Antibody Fv variants against the enamine deaminase RidA

The target is the enamine deaminase RidA (YjgF/YER057c/UK114 family) from Alphaproteobacteria.

Target sequence, whose residues carry no prefix: MLTVHTLNDRICAHSNSAAHGLEIPANARILFCNGQVGARLDGTVPEDPRQQIEVIFERIGIILAAARMTFGDVVKFTVYVTDKSILPDYLRVRGQIMGDHNPPATLLIVAAFPRPGVQVEIETIAAKAD

Starting Fv, numbered sequentially along its heavy (H:) and light (L:) chains: VH: EVQLVESGGGLVQPGRSLRLSCTASGFSISTNTMSWVRQAPGKGLEWVAEIQGGDGIEHTEYAESVKGRFTISRDDSKSIVYLQMNSLRTEDTALYYCTRFGVPDLEGRPKVGLGMAVWGKGTTVTVSS VL: DIQMTQSPSSVSASVGDRVTITCRASQSVDKYLNWYQQKPGKAPKLLIYAASKLHSGVPSRFSGSGSGTDFTLTISSLQPEDFASYFCQQSDSHPWTFGGGTKVEME

Modelled complex:
Amino acid sequence: MLTVHTLNDRICAHSNSAAHGLEIPANARILFCNGQVGARLDGTVPEDPRQQIEVIFERIGIILAAARMTFGDVVKFTVYVTDKSILPDYLRVRGQIMGDHNPPATLLIVAAFPRPGVQVEIETIAAKAD
Amino acid sequence: EVQLVESGGGLVQPGRSLRLSCTASGFSISTNTMSWVRQAPGKGLEWVAEIQGGDGIEHTEYAESVKGRFTISRDDSKSIVYLQMNSLRTEDTALYYCTRFGVPDLEGRPKVGLGMAVWGKGTTVTVSS
Amino acid sequence: DIQMTQSPSSVSASVGDRVTITCRASQSVDKYLNWYQQKPGKAPKLLIYAASKLHSGVPSRFSGSGSGTDFTLTISSLQPEDFASYFCQQSDSHPWTFGGGTKVEME
């Protein structure tokens, strides 16, 4: 069972439903996902950043399933984008997948990624007490 | 249970203002994409405005026909989405629906592609002299 | 703005008929095409999202196909509760735009 800390009365919130901290119980399995970019199985990267984000979440879902976890077990996202105009697409796709599960997140605008055409990368940490 | 309930409609004269409210229950509006869609009597559907947020970001979009006159906003603590409608015109007469994109499923595969999966019953705005 | 052209504007059909409704976008919307059903006095109801994916609780007689600019909604065997109006809607780029609708009515 994850323990959520929401401290809106004491810390200025990024979002009213966002957690300021999320504790993992001592007996939880912890999964560190490799950073995911929007590359399809054939190696192509969609020009549309929304499609890159959709591919990223699909890949994260595959990694979670391999560990017998779901998106409900995500405890941290770190999100990197090359331009702030990408953020509406990120928010839509994340919101559709995550719903009311709003783990702590860090969102950064970065200059570029090493792989040509990549506009988004998402780092994920998950934890589950079986 | 997920619900959207609109209120604040009424009869107003052209040039006046009206504020619509959409009360959401069963989910957090702060991380969901929320929209207003209107339907004039006997006509089709027209998307009006959208608000989305999360991770300390808020983004809004507007249909060209309402840009500069309408403002979408939200109060996350009250779970209410607002549509402030200024400088109303007779062509703004419609049934106004509040909508939410998608239905989250943390247990299944991530759903890609967007659709307006949750609708309220609407609130009627009549702009007439 | 992406214009969505729906045809036909109405169709008369009987229970058991196969009904096909088409939707054409003025530019590619990739897979980002939704279909809605609306009965008089009721809010629209999502049927199909991402061109071909059936929304939860929607009967399997409804199906969607297409990508890019040309899309089709098919009702394989019309039921009495399917007499309604149907709208396509693109969610590729703002503003989100709807087709003009297709009214399916009893012959």

All structures and effects on binding described here are computed predictions, not measurements.

1. The first edit is H:H59G, in CDR-H2, where H:His59 rests against Pro88 in a target helix. The predicted effect is strongly negative, and the starting design remains the baseline. The Fv can no longer be placed on the target with confidence. Glycine takes away the ring that covers the proline and probably loosens the local backbone as well.

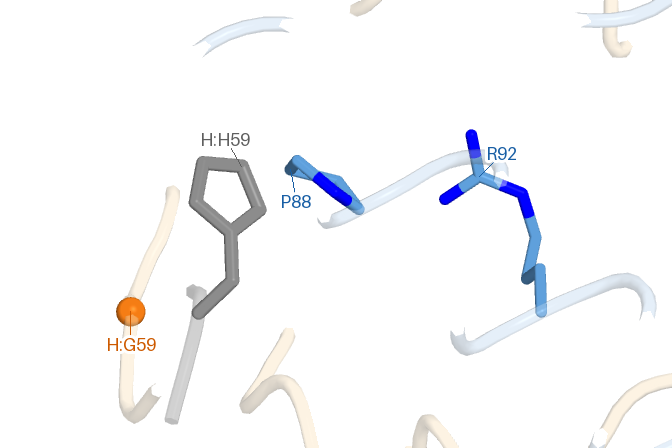
H:H59G near target Pro88 and Arg92, with the old side chain in gray, the new residue in orange and target residues in blue. Throughout, dashed lines are the polar contacts of just the one model drawn; the text counts only contacts that most of the models share.

2. H:F101E puts an acid in CDR-H3, in place of a phenylalanine that has no consistent contact with the target. The predicted effect is positive, so this design becomes the baseline. H:Glu101 forms a salt bridge with Arg92 and a hydrogen bond to Gln96, while H:Thr31 and H:Asp55 pick up contacts with Ser17. The likely gain is that a carboxylate can pair with both polar side chains, joining H:Glu50 around the arginine.

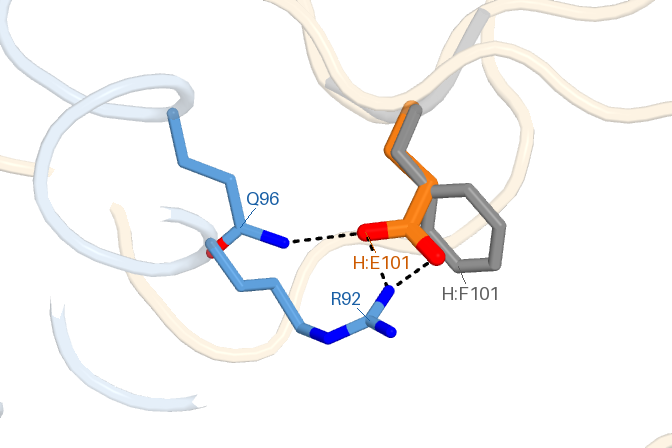
H:F101E with target Arg92 and Gln96.

3. In CDR-L3, L:H94Q replaces a histidine that only grazes Arg92. The predicted effect is neutral, and the edit is not kept. Glutamine is just as marginal a neighbor of the arginine. Elsewhere, H:Gln52 trades Pro88 for Leu91 and the recent Ser17 contacts disappear, which suggests they contribute little.

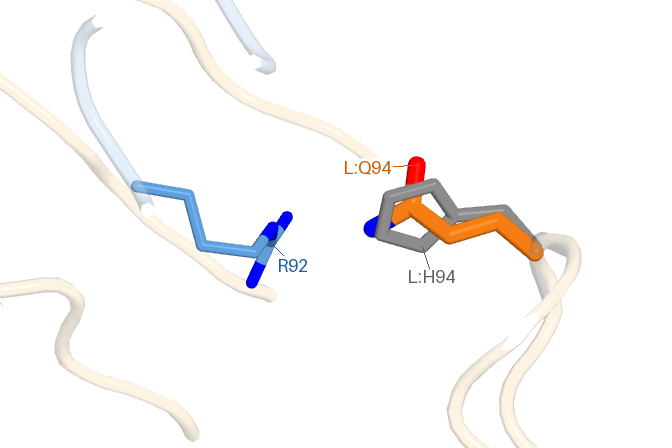
L:H94Q beside target Arg92.

4. H:G56A adds a methyl group to a CDR-H2 glycine whose backbone hydrogen-bonds to Ser15. This has a large negative predicted effect, and the baseline stands. No reliable binding mode emerges. The loop may need a backbone conformation that favors glycine, or there may be no room for a side chain so near the target loop.

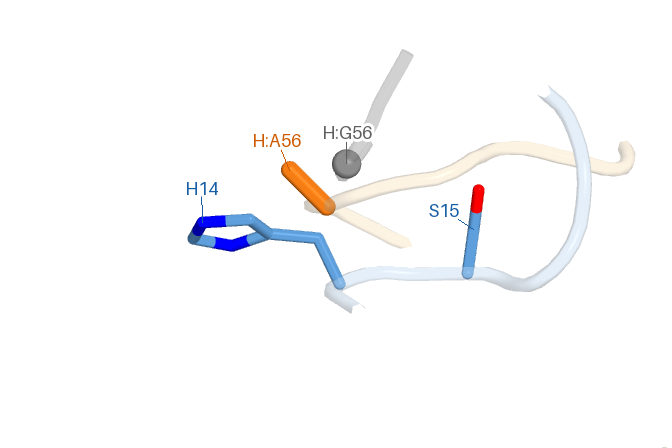
H:G56A laid onto the baseline pose, with target His14 and Ser15.

5. H:S28K lengthens a CDR-H1 residue that hydrogen-bonds to Asp100 through its backbone. Predicted binding is essentially unchanged, and serine stays. Lysine keeps that bond and lies against Asp100 without forming a salt bridge. A main-chain interaction presumably cares little which of these side chains is attached.

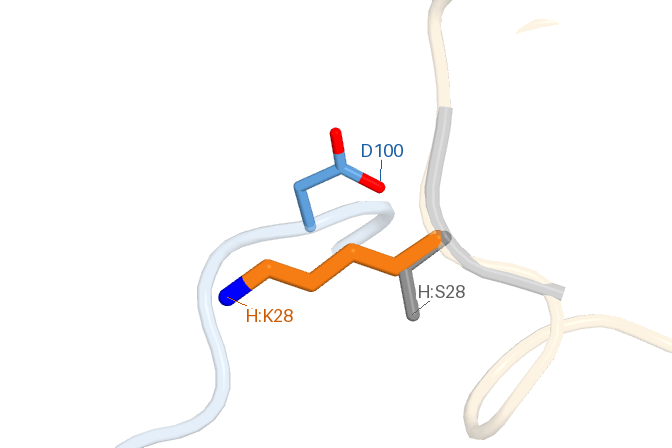
H:S28K next to target Asp100.

6. H:L106G removes the CDR-H3 leucine side chain that nestles among Phe71, Gly72, Met98 and His101. The predicted effect is sharply negative, so the baseline is retained. The modelled complex is too uncertain for its contacts to be read. The leucine probably anchors the loop in this largely nonpolar patch, and glycine would both vacate the patch and make the loop more mobile.

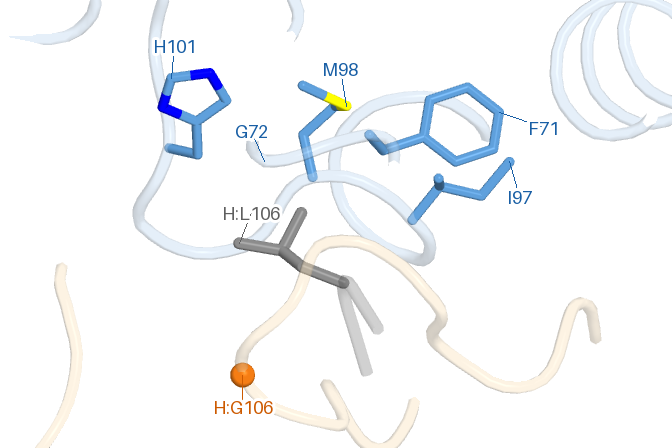
H:L106G laid onto the baseline pose, with target Phe71, Gly72, Ile97, Met98 and His101.

7. H:L106F offers an aromatic ring to the same patch, where leucine touches Phe71, Gly72, Met98 and His101. Here too the predicted effect is strongly negative, and leucine stays. Again there is no dependable pose. Hydrophobicity alone seems insufficient: the site appears to fit a branched aliphatic side chain better than a larger, flat one.

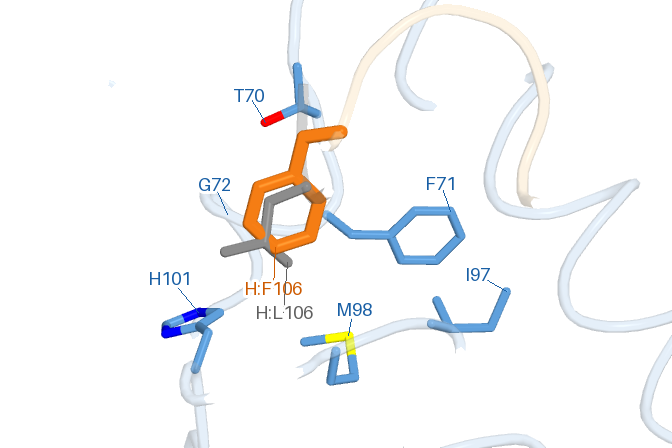
H:L106F among target Thr70, Phe71, Gly72, Ile97, Met98 and His101.

8. H:Q52I/H:E107G changes a CDR-H2 glutamine lying against Pro88 and a CDR-H3 glutamate that just brushes Thr70. Together they have a positive predicted effect, and both enter the baseline. H:Ile52 packs against Leu91 and Arg92, while H:Gly107 remains at the fringe of Thr70. H:Ser30 gains a hydrogen bond to Ser17 and H:Asp55 reaches target Leu107, although other contacts with Asn16 and Ser17 are lost. Isoleucine plausibly suits the leucine and the aliphatic stem of the arginine, but neither edit is tested alone, so the credit cannot be assigned.

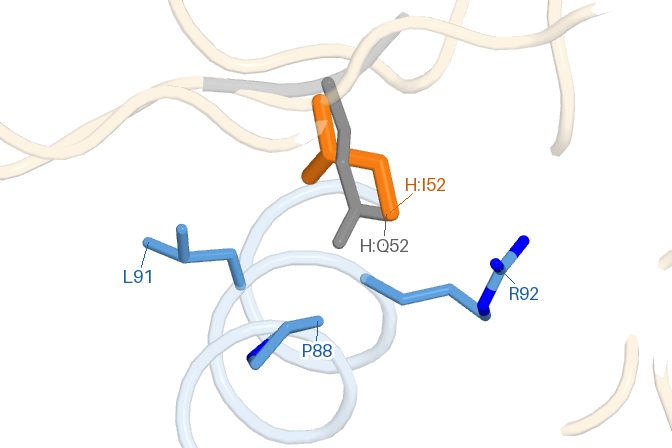
H:Q52I with target Pro88, Leu91 and Arg92.

9. L:D30E extends a CDR-L1 aspartate that scarcely reaches Gln51. The predicted effect is negligible, and the baseline keeps aspartate. The longer acid does hydrogen-bond to Gln51, but such a bond may do little more than repay the cost of displacing water and ordering a flexible side chain.

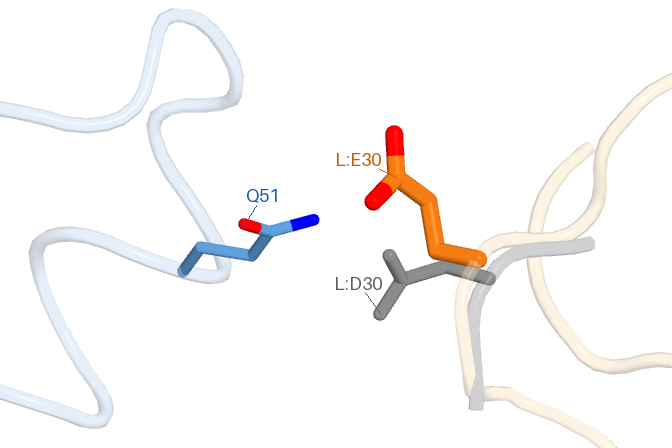
L:D30E beside target Gln51.

10. H:P104N replaces the CDR-H3 proline that sits against Met98 and Gly99. The predicted effect is positive, and the design takes over as the baseline. H:Asn104 makes a main-chain hydrogen bond with the backbone of Gln96, bonds to that backbone through its side chain too, and contacts Ile97. H:Glu101 now packs against Arg92 and H:Val103 against Gly99, while the losses include a backbone bond between H:Leu106 and Phe71. Proline has no amide hydrogen to donate, so asparagine probably helps by supplying donors where the target's backbone is accessible.

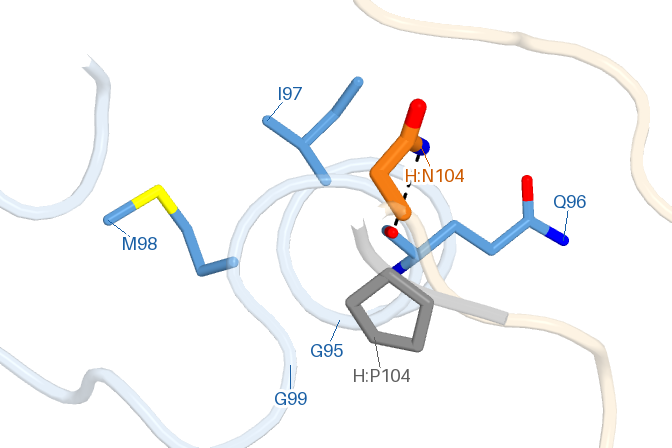
H:P104N along target Gly95, Gln96, Ile97, Met98 and Gly99.

11. H:T33F places a phenyl ring in CDR-H1, where threonine makes only glancing contact with Arg92. The result is a strongly negative predicted effect, and the edit is dropped. Phenylalanine touches Pru88's helix at Pro88, Leu91 and Arg92, but with the Fv in a different pose. The ring probably cannot fit the original arrangement, so its contacts come at the price of shifting the interface.

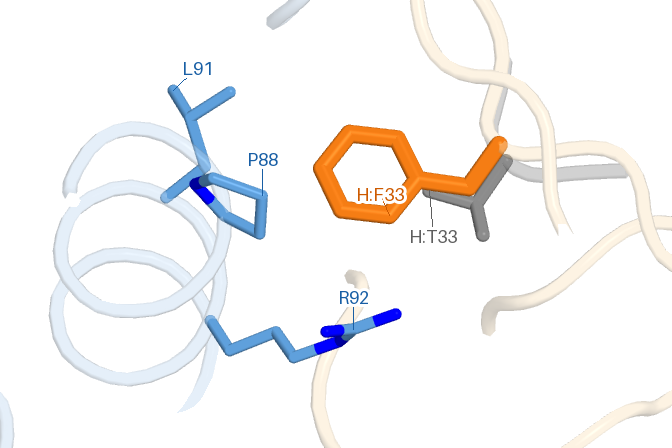
H:T33F with target Pro88, Leu91 and Arg92, the baseline Fv laid onto the new pose.

12. H:G26A alters a CDR-H1 glycine at the very limit of contact with Asp100. The predicted effect is neutral, leaving the baseline as it is. Alanine is equally peripheral. Unlike H:Gly56, this position seems to have room for a methyl group, though nothing to gain from one.

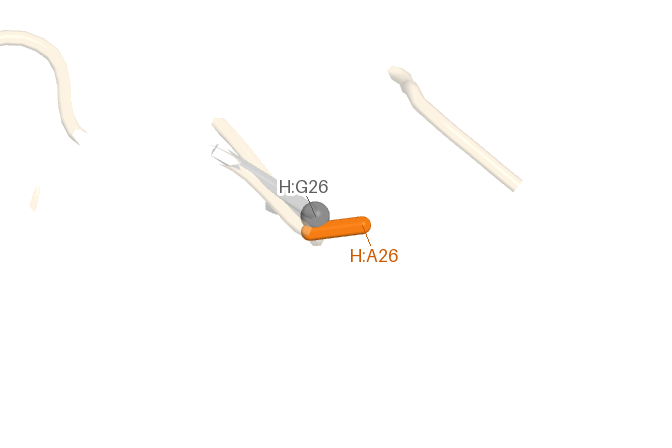
H:G26A, with no target residue near enough to be drawn.

13. H:H59Y/H:P110I changes the histidine over Pro88 and a CDR-H3 proline that lies on Glu58 and Phe71. Predicted binding hardly moves, and neither edit is carried forward. H:Tyr59 spreads across Leu87, Pro88 and Leu91, H:Ile110 adds Ile97 to the proline's partners, and H:Val112 reaches Glu58. The extra packing does not explain the flat result, and the two edits could be individually neutral or offset each other.

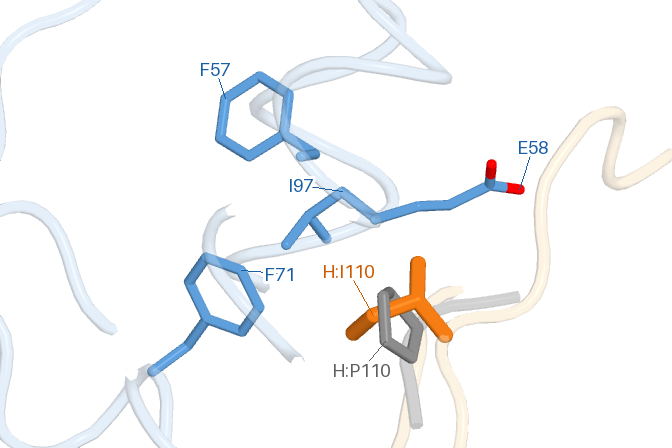
H:P110I with target Phe57, Glu58, Phe71 and Ile97.

14. H:T33Y puts tyrosine in place of the threonine that skims Arg92. Its predicted effect is heavily negative, and threonine stays. H:Tyr33 packs against Arg92, but the H:Ser30 bond to Ser17 and the L:Tyr32 contact with Gln51 are lost, and a backbone bond to Gln96 passes from H:Leu114 to H:Gly113. Taken with phenylalanine, this suggests that an aromatic ring is too bulky here and disturbs contacts well beyond its own.

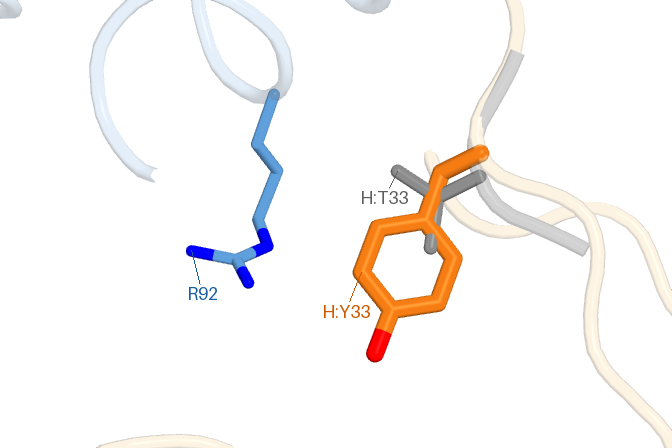
H:T33Y beside target Arg92.

15. L:S91Y enlarges a CDR-L3 serine whose backbone hydrogen-bonds to Arg50. There is no appreciable predicted effect, and the baseline is unchanged. Tyrosine preserves the backbone bond, which may be why it is tolerated. H:Val112 gains Glu58, while L:His94 and L:Trp96 lose their contacts with Arg92 at no evident net cost.

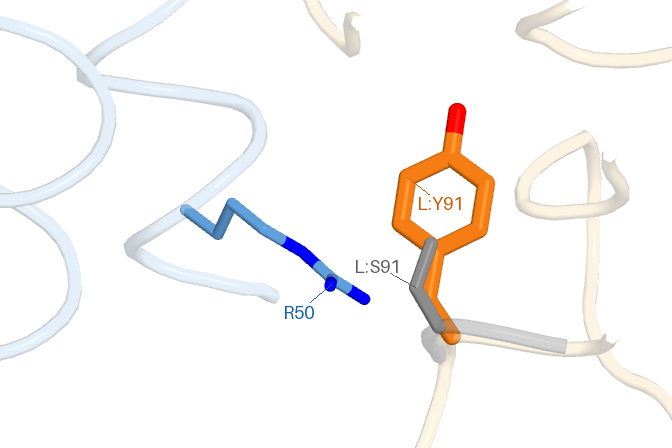
L:S91Y with target Arg50.

16. H:L106G is now made on the current baseline, where the leucine contacts Phe71, Gly72 and Met98. The predicted effect is negative, though less severe than in design 6, and leucine is retained. Glycine makes no lasting contact with the target. H:Val112 gains Val93 and Ile97, but H:Glu101 loses its bond to Gln96, H:Val103 leaves Gly99 and H:Ser30 loses its bond to Ser17. The edits adopted in between may cushion the loss, yet the leucine still appears to help position the rest of CDR-H3.

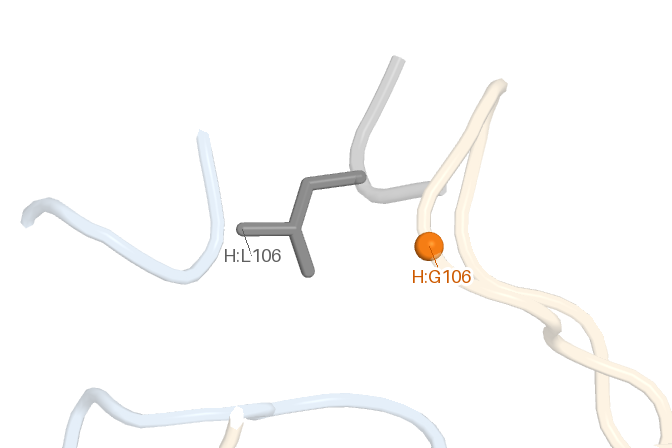
H:L106G with the baseline Fv laid onto the new pose and no target residue near enough to be drawn.

The best design overall is design 10, which carries H:Q52I/H:F101E/H:P104N/H:E107G. Relative to the start, the combined predicted effect is strongly positive, and the interface is modelled with confidence.

Its sequence: VH: EVQLVESGGGLVQPGRSLRLSCTASGFSISTNTMSWVRQAPGKGLEWVAEIIGGDGIEHTEYAESVKGRFTISRDDSKSIVYLQMNSLRTEDTALYYCTREGVNDLGGRPKVGLGMAVWGKGTTVTVSS VL: DIQMTQSPSSVSASVGDRVTITCRASQSVDKYLNWYQQKPGKAPKLLIYAASKLHSGVPSRFSGSGSGTDFTLTISSLQPEDFASYFCQQSDSHPWTFGGGTKVEME

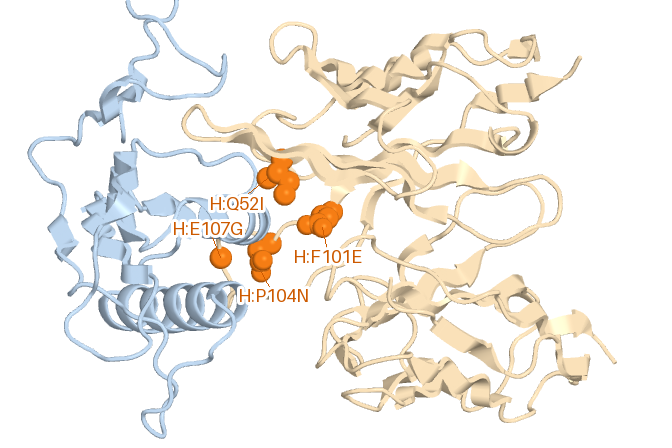
The whole final complex, with the target in pale blue, the Fv in pale orange and the side chains that differ from the start as orange spheres.

Against this target, the predictions favor a binder that matches both the polar and the nonpolar parts of the helical stretch from Leu87 to Met98. Acids at H:50 and H:101 pair with Arg92, the latter also bonding to Gln96, and H:Asp55 pairs with Arg94. Aliphatic side chains at H:52 and H:57 cover Leu91 and Leu87, although H:Ile52 is supported only in combination with H:Gly107, and a ring at H:59 covers Pro88. In CDR-H3, they favor asparagine at H:104 to engage the backbone of Gln96, and leucine at H:106 against Phe71 and Met98. The light chain adds modelled salt bridges from L:Lys31 to Glu54 and from L:Asp92 to Arg50, with L:Tyr32 packed against both target residues, though no edit tests these three positions.

The predictions argue against aromatic rings at H:33, even a methyl group at H:56, glycine at H:59, and either glycine or phenylalanine at H:106. Edits at peripheral or backbone-bonded positions such as H:26, H:28, L:30, L:91 and L:94 leave predicted binding about the same, even when they add a contact.